The target is the bacterial pyrroloquinoline quinone biosynthesis protein PqqD.

Target sequence: MEPTDLKDLTFSKKEDFVTREIAGETIIVPIRKQAGDLESIYTLNELGTTIWGMIDGKTKVSKIIEAIHENYNTSRENAARDVVEFLQSLEEARLIQSSK

Starting nanobody, numbered sequentially along the chain: QVQLQESGGGLVQAGGSLRLSCTTSGRTSDIHAVSWFRQAPGEEREFVGAITRSSGITYYADSVKGRFTISRDNAKNTFYLQMNSLKTEDTAVYYCAANTGKMYTLRAESYDYWGQGTQVTVSS

A model of the two together, with the target as the first chain:
Amino acid sequence: MEPTDLKDLTFSKKEDFVTREIAGETIIVPIRKQAGDLESIYTLNELGTTIWGMIDGKTKVSKIIEAIHENYNTSRENAARDVVEFLQSLEEARLIQSSK
Amino acid sequence: QVQLQESGGGLVQAGGSLRLSCTTSGRTSDIHAVSWFRQAPGEEREFVGAITRSSGITYYADSVKGRFTISRDNAKNTFYLQMNSLKTEDTAVYYCAANTGKMYTLRAESYDYWGQGTQVTVSS
């Protein structure tokens, strides 16, 4: 039995970003970047914004997947893929970090 | 599964205006954002501006701020680039590109689908 799999992990947001939500979408801007540096801005669609809002250092990935499955017209398998791929993208962009 | 087609390019005198259209088809509900890029001969592709499909949030390169406006008509699956106060340095092939992900940036690699381009020529 794997003692830890991805679904048991939690993630927290890194603190070197400012976020702003507009019309259900999220804009993420690094604090140490100049305001005119458009290449450093990340924008999340509505689904990305929903998942981003659940990244709080406490909510397990399995619970995020369950929430997406329950609140969207999608299978649990699709929800898992969407959540996992998105979390990986955020981690690659250094916007979040894993916690246990 | 998204196709894009630019139109509206042509020859215009400096100081004039031109409106480009980007018509999208296929799985257009998957589009998160559409961006305009341009490329002059012998130069690298340059970001011009972007708009999010759902919320209409816009971004512009410093070189075009105040002169260009991006808009969309979701009912027609069409995005527009209104170019005013055109300069000879705006001469380029203009491309529209679409991002279909949950997260997007303004870098070209965030866009999986590209149009064929339309020529804009600004004469003095």

All structures and binding changes described here are computational predictions, not experimental observations.

The first mutant carries H32F, in the binder's CDR1. Relative to the starting design, it is predicted to strongly favor complex formation. His32 lies against the target's Thr43, Leu44 and Asn45. Phe32 keeps these neighbors and also reaches the target's Glu25, which gains a hydrogen bond from binder Thr52. The larger, nonpolar ring probably covers this stretch of strand more fully. This mutant becomes the baseline, the design on which further mutations are made.

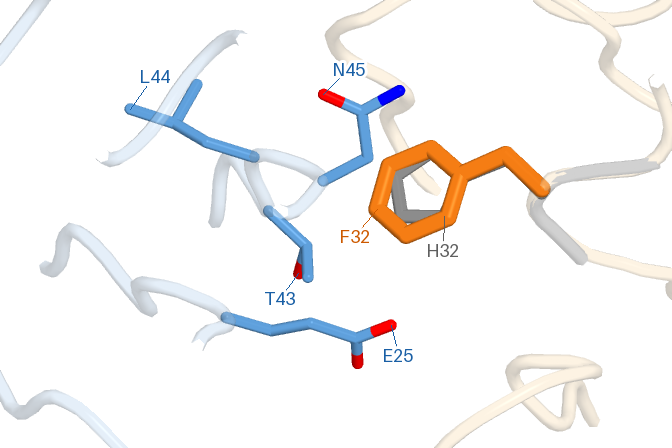
H32F beside target Glu25, Thr43, Leu44 and Asn45, with the old side chain gray, the new one orange and target residues blue. Here and below, any dashes link polar atoms that lie close in one sampled model; the text counts only contacts that most of the models share.

L106F, in CDR3, is expected to make the binder much less potent than the baseline at binding PqqD. The ring adds target Ile41 to the existing contact with Leu38. Elsewhere, however, binder Tyr59 leaves Ile41, binder Ile57 leaves target Ile27, and the new Thr52 hydrogen bond disappears. The extra bulk may unsettle CDR2, and the mutant is set aside.

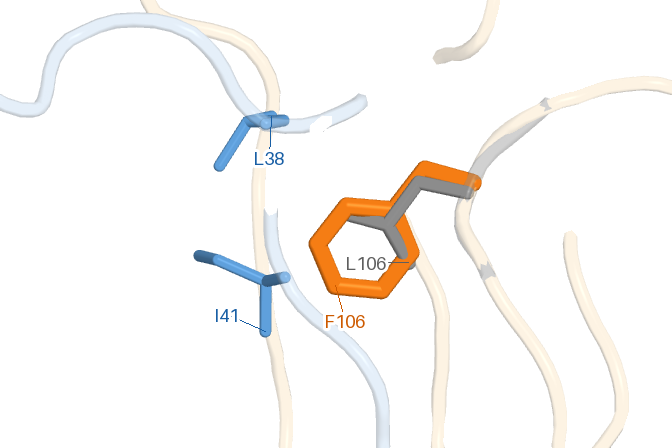
L106F with target Leu38 and Ile41.

The sequence containing F32Y and K102I binds more loosely in the prediction. Binder Tyr32 adds hydrogen bonds to target Thr43 and the backbone of Leu44 and Asn45, but those from binder Thr52 and Tyr59 are lost. In CDR3, Ile102 preserves the lysine's packing but not its salt bridge to target Asp82. Either mutation could be responsible, and neither is kept.

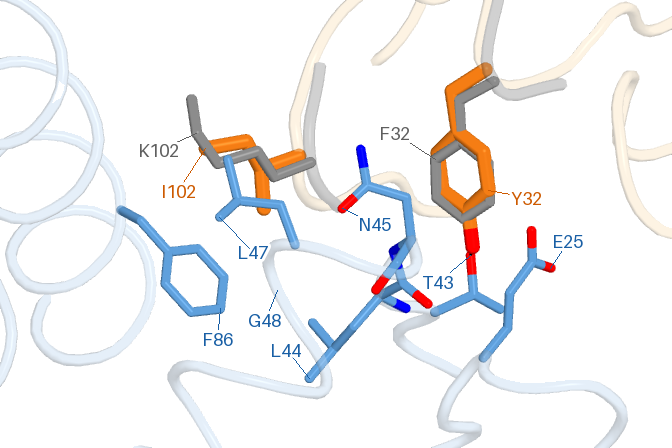
K102I and F32Y near target Glu25, Thr43, Asn45, Leu47 and Phe86.

When T52K, K102L and L106M are introduced, the modelled complex is far weaker. They remove the binder's CDR2 hydroxyl that bonds to target Glu25 and the charge that pairs with Asp82, and alter the side chain resting on Leu38. The mutant cannot be placed reliably on the target, so its contacts offer no explanation.

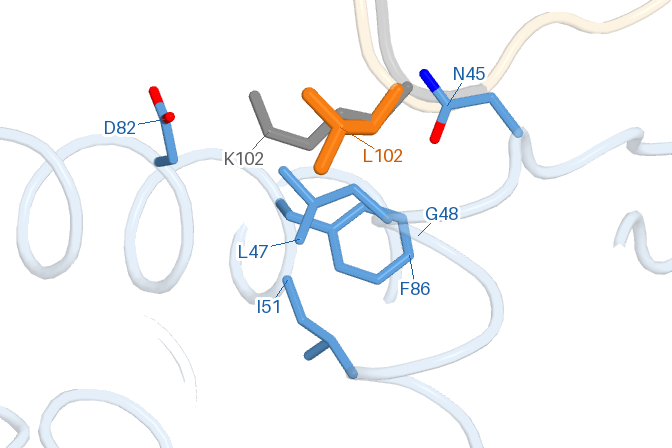
K102L with target Asn45, Leu47, Asp82 and Phe86.

Relative to the baseline, F32L, K102Q and R107N together are predicted to strongly disfavor complex formation. The binder gives up its ring at 32, its salt bridge at 102, and the CDR3 arginine that bonds to the backbone of target Glu39. Again the binding geometry is too uncertain to interpret, and the baseline stands.

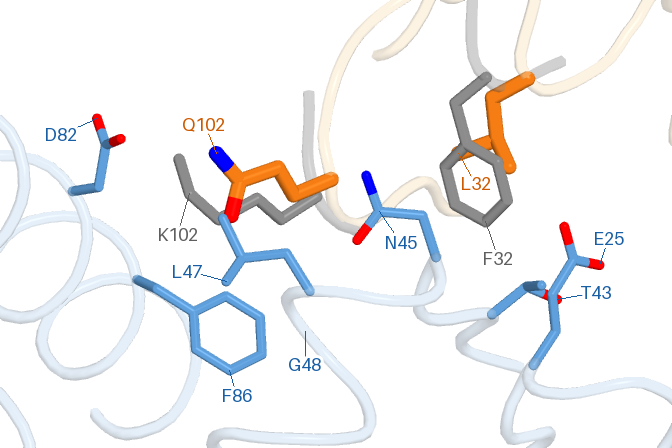
K102Q and F32L with target Glu25, Thr43, Asn45, Asp82 and Phe86.

K102M, Y104F and L106F, all in CDR3, are expected to render the binder more potent. Met102 sacrifices the salt bridge but keeps the backbone hydrogen bond to target Asn45 and the packing against Leu47, Asp82 and Phe86, while extending to Gly48 and Ile51. A flexible, nonpolar chain plausibly suits this largely hydrophobic site between helices. Phe104 retains the tyrosine's packing and backbone hydrogen bond with target Thr43.

Binder Phe106 again reaches target Ile41, with the same CDR2 losses as when it was tried alone, so those losses cannot by themselves decide the outcome. The other mutations apparently offset or alter its effect, though their shares cannot be separated. All three enter the baseline.

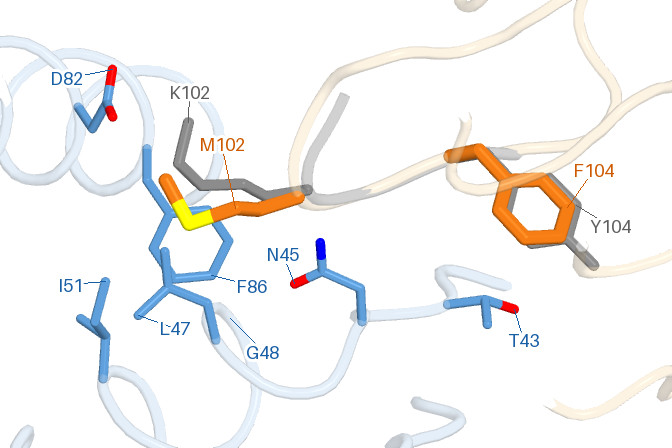
K102M and Y104F with target Thr43, Asn45, Gly48, Ile51 and Phe86.

The sequence containing M103I is predicted to bind more loosely. Met103, in CDR3, sits among target Tyr42, Leu44, Ser89 and Leu90. Isoleucine exchanges Ser89 for Phe86, and neighboring binder Met102 loses target Ile51. Branching near the backbone may shift the loop in this setting. The baseline is unchanged.

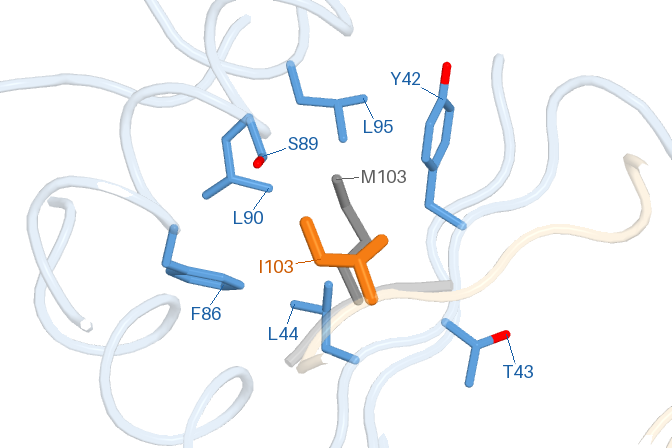
M103I among target Tyr42, Leu44, Phe86, Ser89 and Leu90.

Introduced into the baseline, F106K produces a large computed loss in binding. Phenylalanine covers target Leu38 and Ile41, whereas lysine only grazes Ile41. A charged side chain seems a poor match for this nonpolar patch, even though binder Tyr59 regains its hydrogen bond to target Thr43.

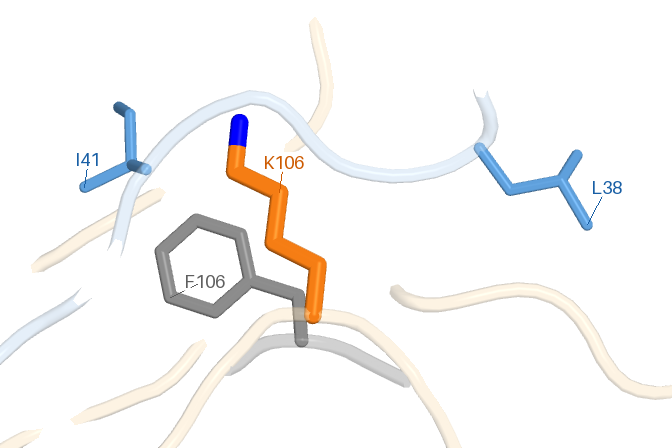
F106K with target Leu38 and Ile41.

When F32S, G101N and M102T are introduced, the predicted complex is weaker. Binder Ser32 offers a hydrogen bond to target Asn45 in place of the ring's packing, while Asn101 loses the backbone hydrogen bond that glycine makes to the same residue. Thr102 no longer reaches target Leu47, Gly48, Ile51 or Asp82. Reduced packing is a likely cause, and the mutations are dropped.

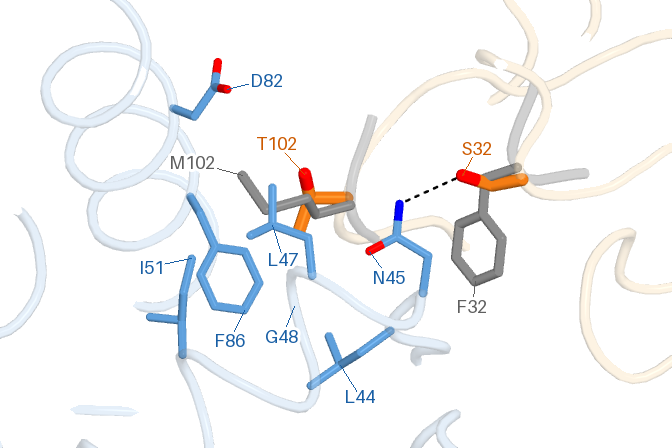
M102T and F32S with target Leu44, Asn45, Leu47, Ile51 and Phe86.

Relative to the baseline, F32L with Y59F seems in the model to strongly disfavor binding. Leu32 holds on to target Asn45 but loses Thr43 and Leu44. In CDR2, Tyr59 rests on target Ile27, which Phe59 scarcely meets. Both sites lose packing, so neither can be blamed alone.

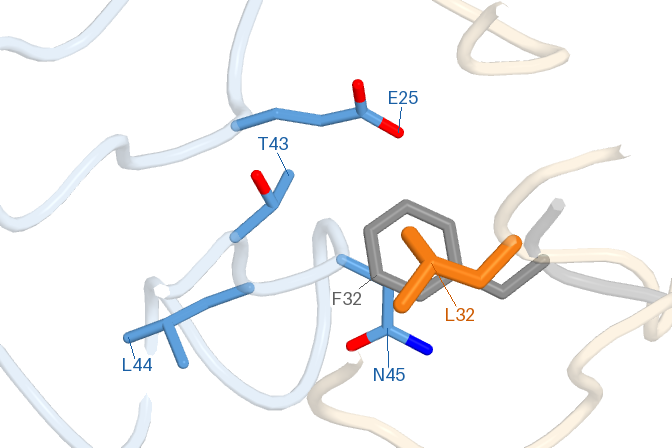
F32L beside target Glu25, Thr43, Leu44 and Asn45.

F32M, F104W and F106E are expected to leave the binder far less potent. Met32 and Trp104 keep the partners of the residues they replace, but Glu106 leaves target Leu38 and merely skims Ser40 and Ile41. The resemblance to F106K points to the charge at 106, although the other mutations may contribute.

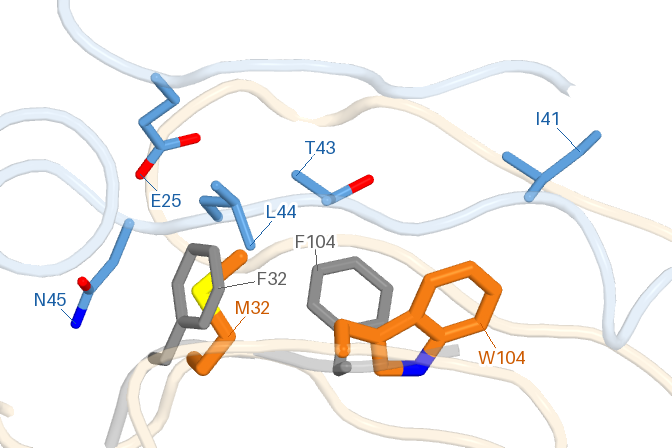
F32M and F104W with target Ile41, Thr43, Leu44 and Asn45.

The sequence containing M102S and R107N is computed to bind much more loosely. Ser102 keeps the backbone hydrogen bond to target Asn45, but its packing shrinks to Phe86 alone. Asn107, like the arginine, touches target Glu39, though it has no charge to complement it.

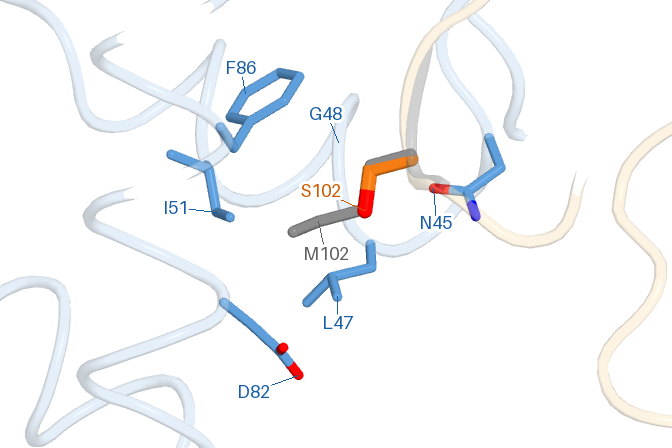
M102S with target Asn45, Leu47, Ile51 and Phe86.

Introduced into the baseline, F32H and M103E produce a large predicted loss in binding. His32 touches the same target residues as the phenylalanine, but reverses an earlier favorable mutation. Glu103 bonds to target Ser89 and meets Phe86 while abandoning Tyr42, Leu44 and Leu90. A hydrogen bond probably does not repay the cost of bringing a carboxylate into such nonpolar surroundings.

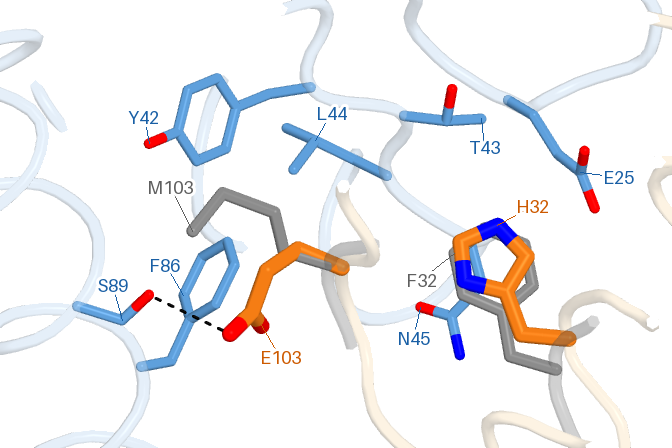
M103E and F32H with target Tyr42, Leu44, Asn45, Phe86 and Ser89.

When M102R is introduced, the modelled complex is much weaker. Arginine restores the salt bridge to target Asp82 but loses Gly48 and Ile51. As a lone mutation, it suggests that a good nonpolar fit here is worth more than pairing with the nearby charge.

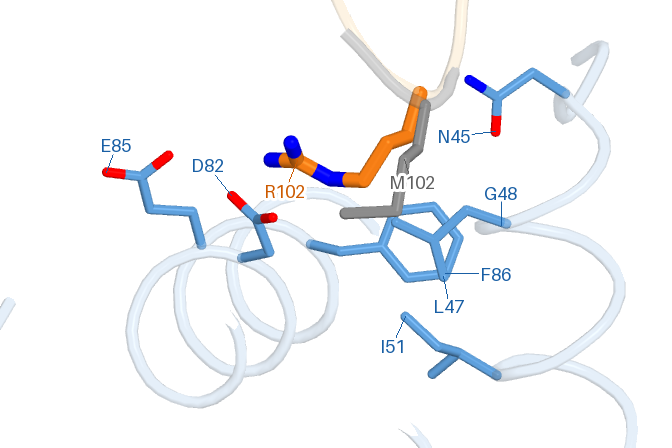
M102R with target Leu47, Gly48, Ile51, Asp82 and Phe86.

Relative to the baseline, M102S alone is predicted to strongly disfavor complex formation. The backbone hydrogen bond to target Asn45 survives, but serine is too short to reach Leu47, Gly48, Ile51 or Asp82. Vacating this site is thus apparently enough for a large loss, without R107N.

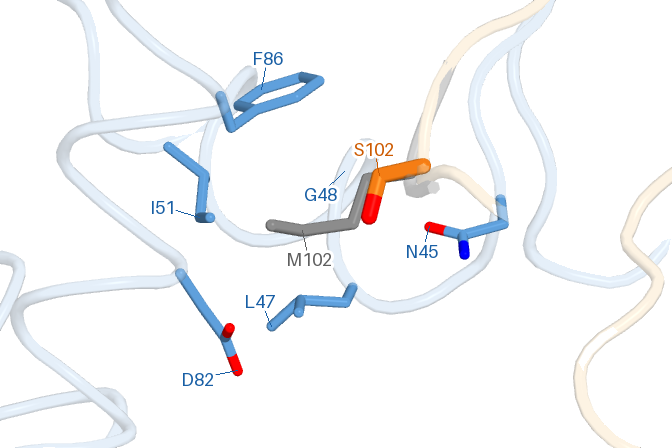
M102S among target Asn45, Leu47, Gly48, Ile51, Asp82 and Phe86.

F32K is expected to render the binder far less potent. Lysine gives up the ring's packing on target Thr43 and Leu44 and only brushes Asn45. A new hydrogen bond from binder Ser54 to target Glu46 does not compensate, which supports a preference for a flat, nonpolar side chain at 32.

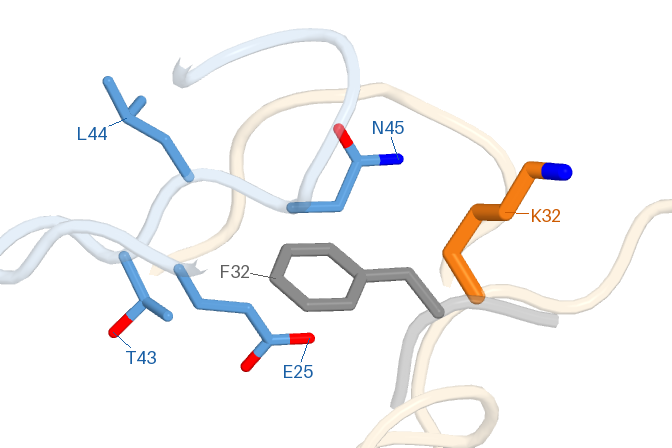
F32K beside target Glu25, Thr43, Leu44 and Asn45.

The sequence containing S55A and M103I is predicted to bind more tightly. In CDR2, Ala55 trades the serine's hydrogen bond to target Glu25 for packing, and binder Thr52 bonds to that glutamate instead. Binder Ile57 returns to target Ile27, while Tyr59 moves off it to bond with target Thr43. Ile103 lies against target Tyr42, Leu44 and Phe86, and binder Met102 again loses Ile51.

Because M103I alone is unfavorable on the same baseline, the gain can be traced to S55A, by itself or in concert with the isoleucine. Removing the hydroxyl may let CDR2 settle into a better arrangement. Both mutations join the baseline.

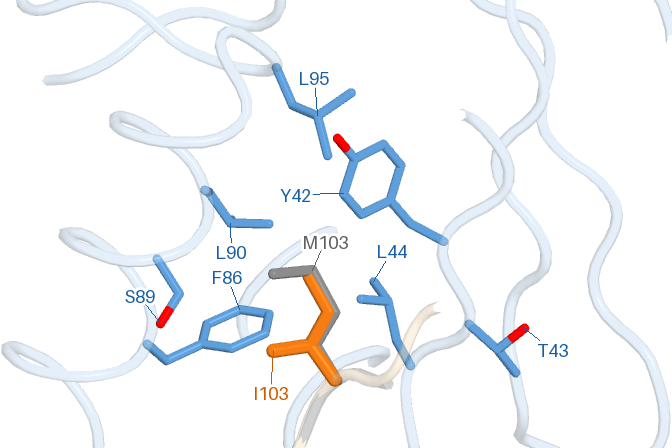
M103I with target Tyr42, Leu44, Phe86, Ser89 and Leu90.

Introduced into this baseline, F104W and R107K produce a large computed loss in binding. Trp104 keeps the contacts with target Thr43, but Lys107 lacks the salt bridge that Arg107 now makes to target Glu39. The contacts just recovered by binder Ile57 and Tyr59 also vanish, perhaps because of the bulkier ring. Neither mutation is kept.

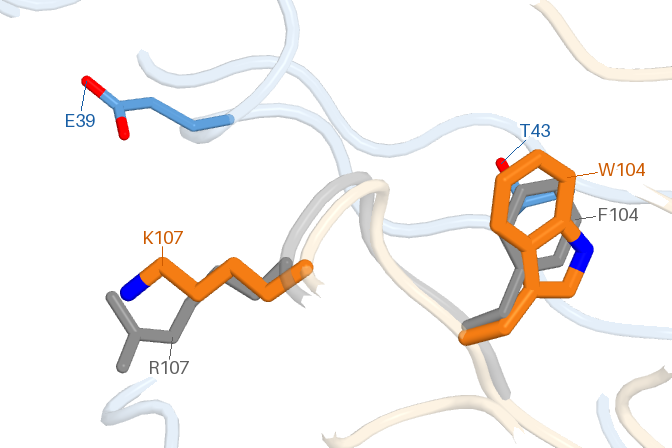
F104W and R107K with target Glu39 and Thr43.

The best design overall therefore carries H32F, S55A, K102M, M103I, Y104F and L106F, and is predicted to bind far better than the starting nanobody, with a confidently modelled interface.

Final sequence: QVQLQESGGGLVQAGGSLRLSCTTSGRTSDIFAVSWFRQAPGEEREFVGAITRSAGITYYADSVKGRFTISRDNAKNTFYLQMNSLKTEDTAVYYCAANTGMIFTFRAESYDYWGQGTQVTVSS

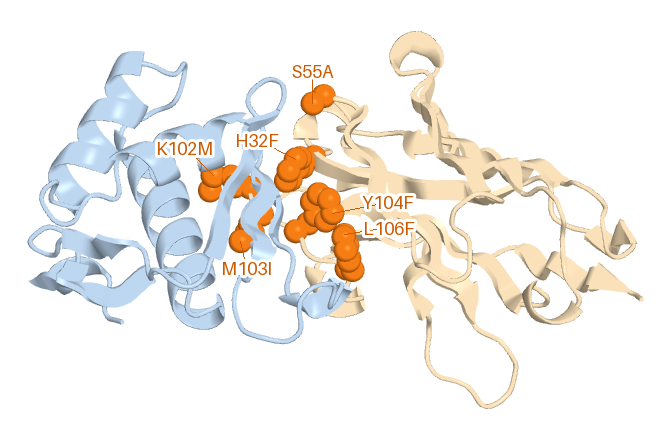
The final complex, with the target pale blue, the binder pale orange and side chains that differ from the start as orange spheres.

For this target, the predictions favor a CDR3 held by backbone hydrogen bonds, from binder positions 102 and 104 to target Asn45 and Thr43, and surrounded by nonpolar packing. The clearest preferences are phenylalanine at 32, lying across target Thr43 to Asn45, and methionine at 102, reaching toward target Leu47, Gly48 and Phe86. Hydrophobic residues are also favored at 103, facing target Tyr42 and Leu44, and at 106, facing Leu38 and Ile41. In the best design, binder Phe104 rests on target Thr43, Ala55 and Thr52 share target Glu25, Ile57 and Tyr59 add CDR2 contacts with the target's strands, and Arg107 pairs with target Glu39.

The predictions argue against lysine at binder positions 32 and 106, and against serine or arginine at 102. Glutamate at 103 or 106, tryptophan at 104 and replacements for Arg107 also fare poorly, though only combinations test them. Context matters as well, since L106F and M103I each weaken predicted binding alone yet belong to combinations that strengthen it.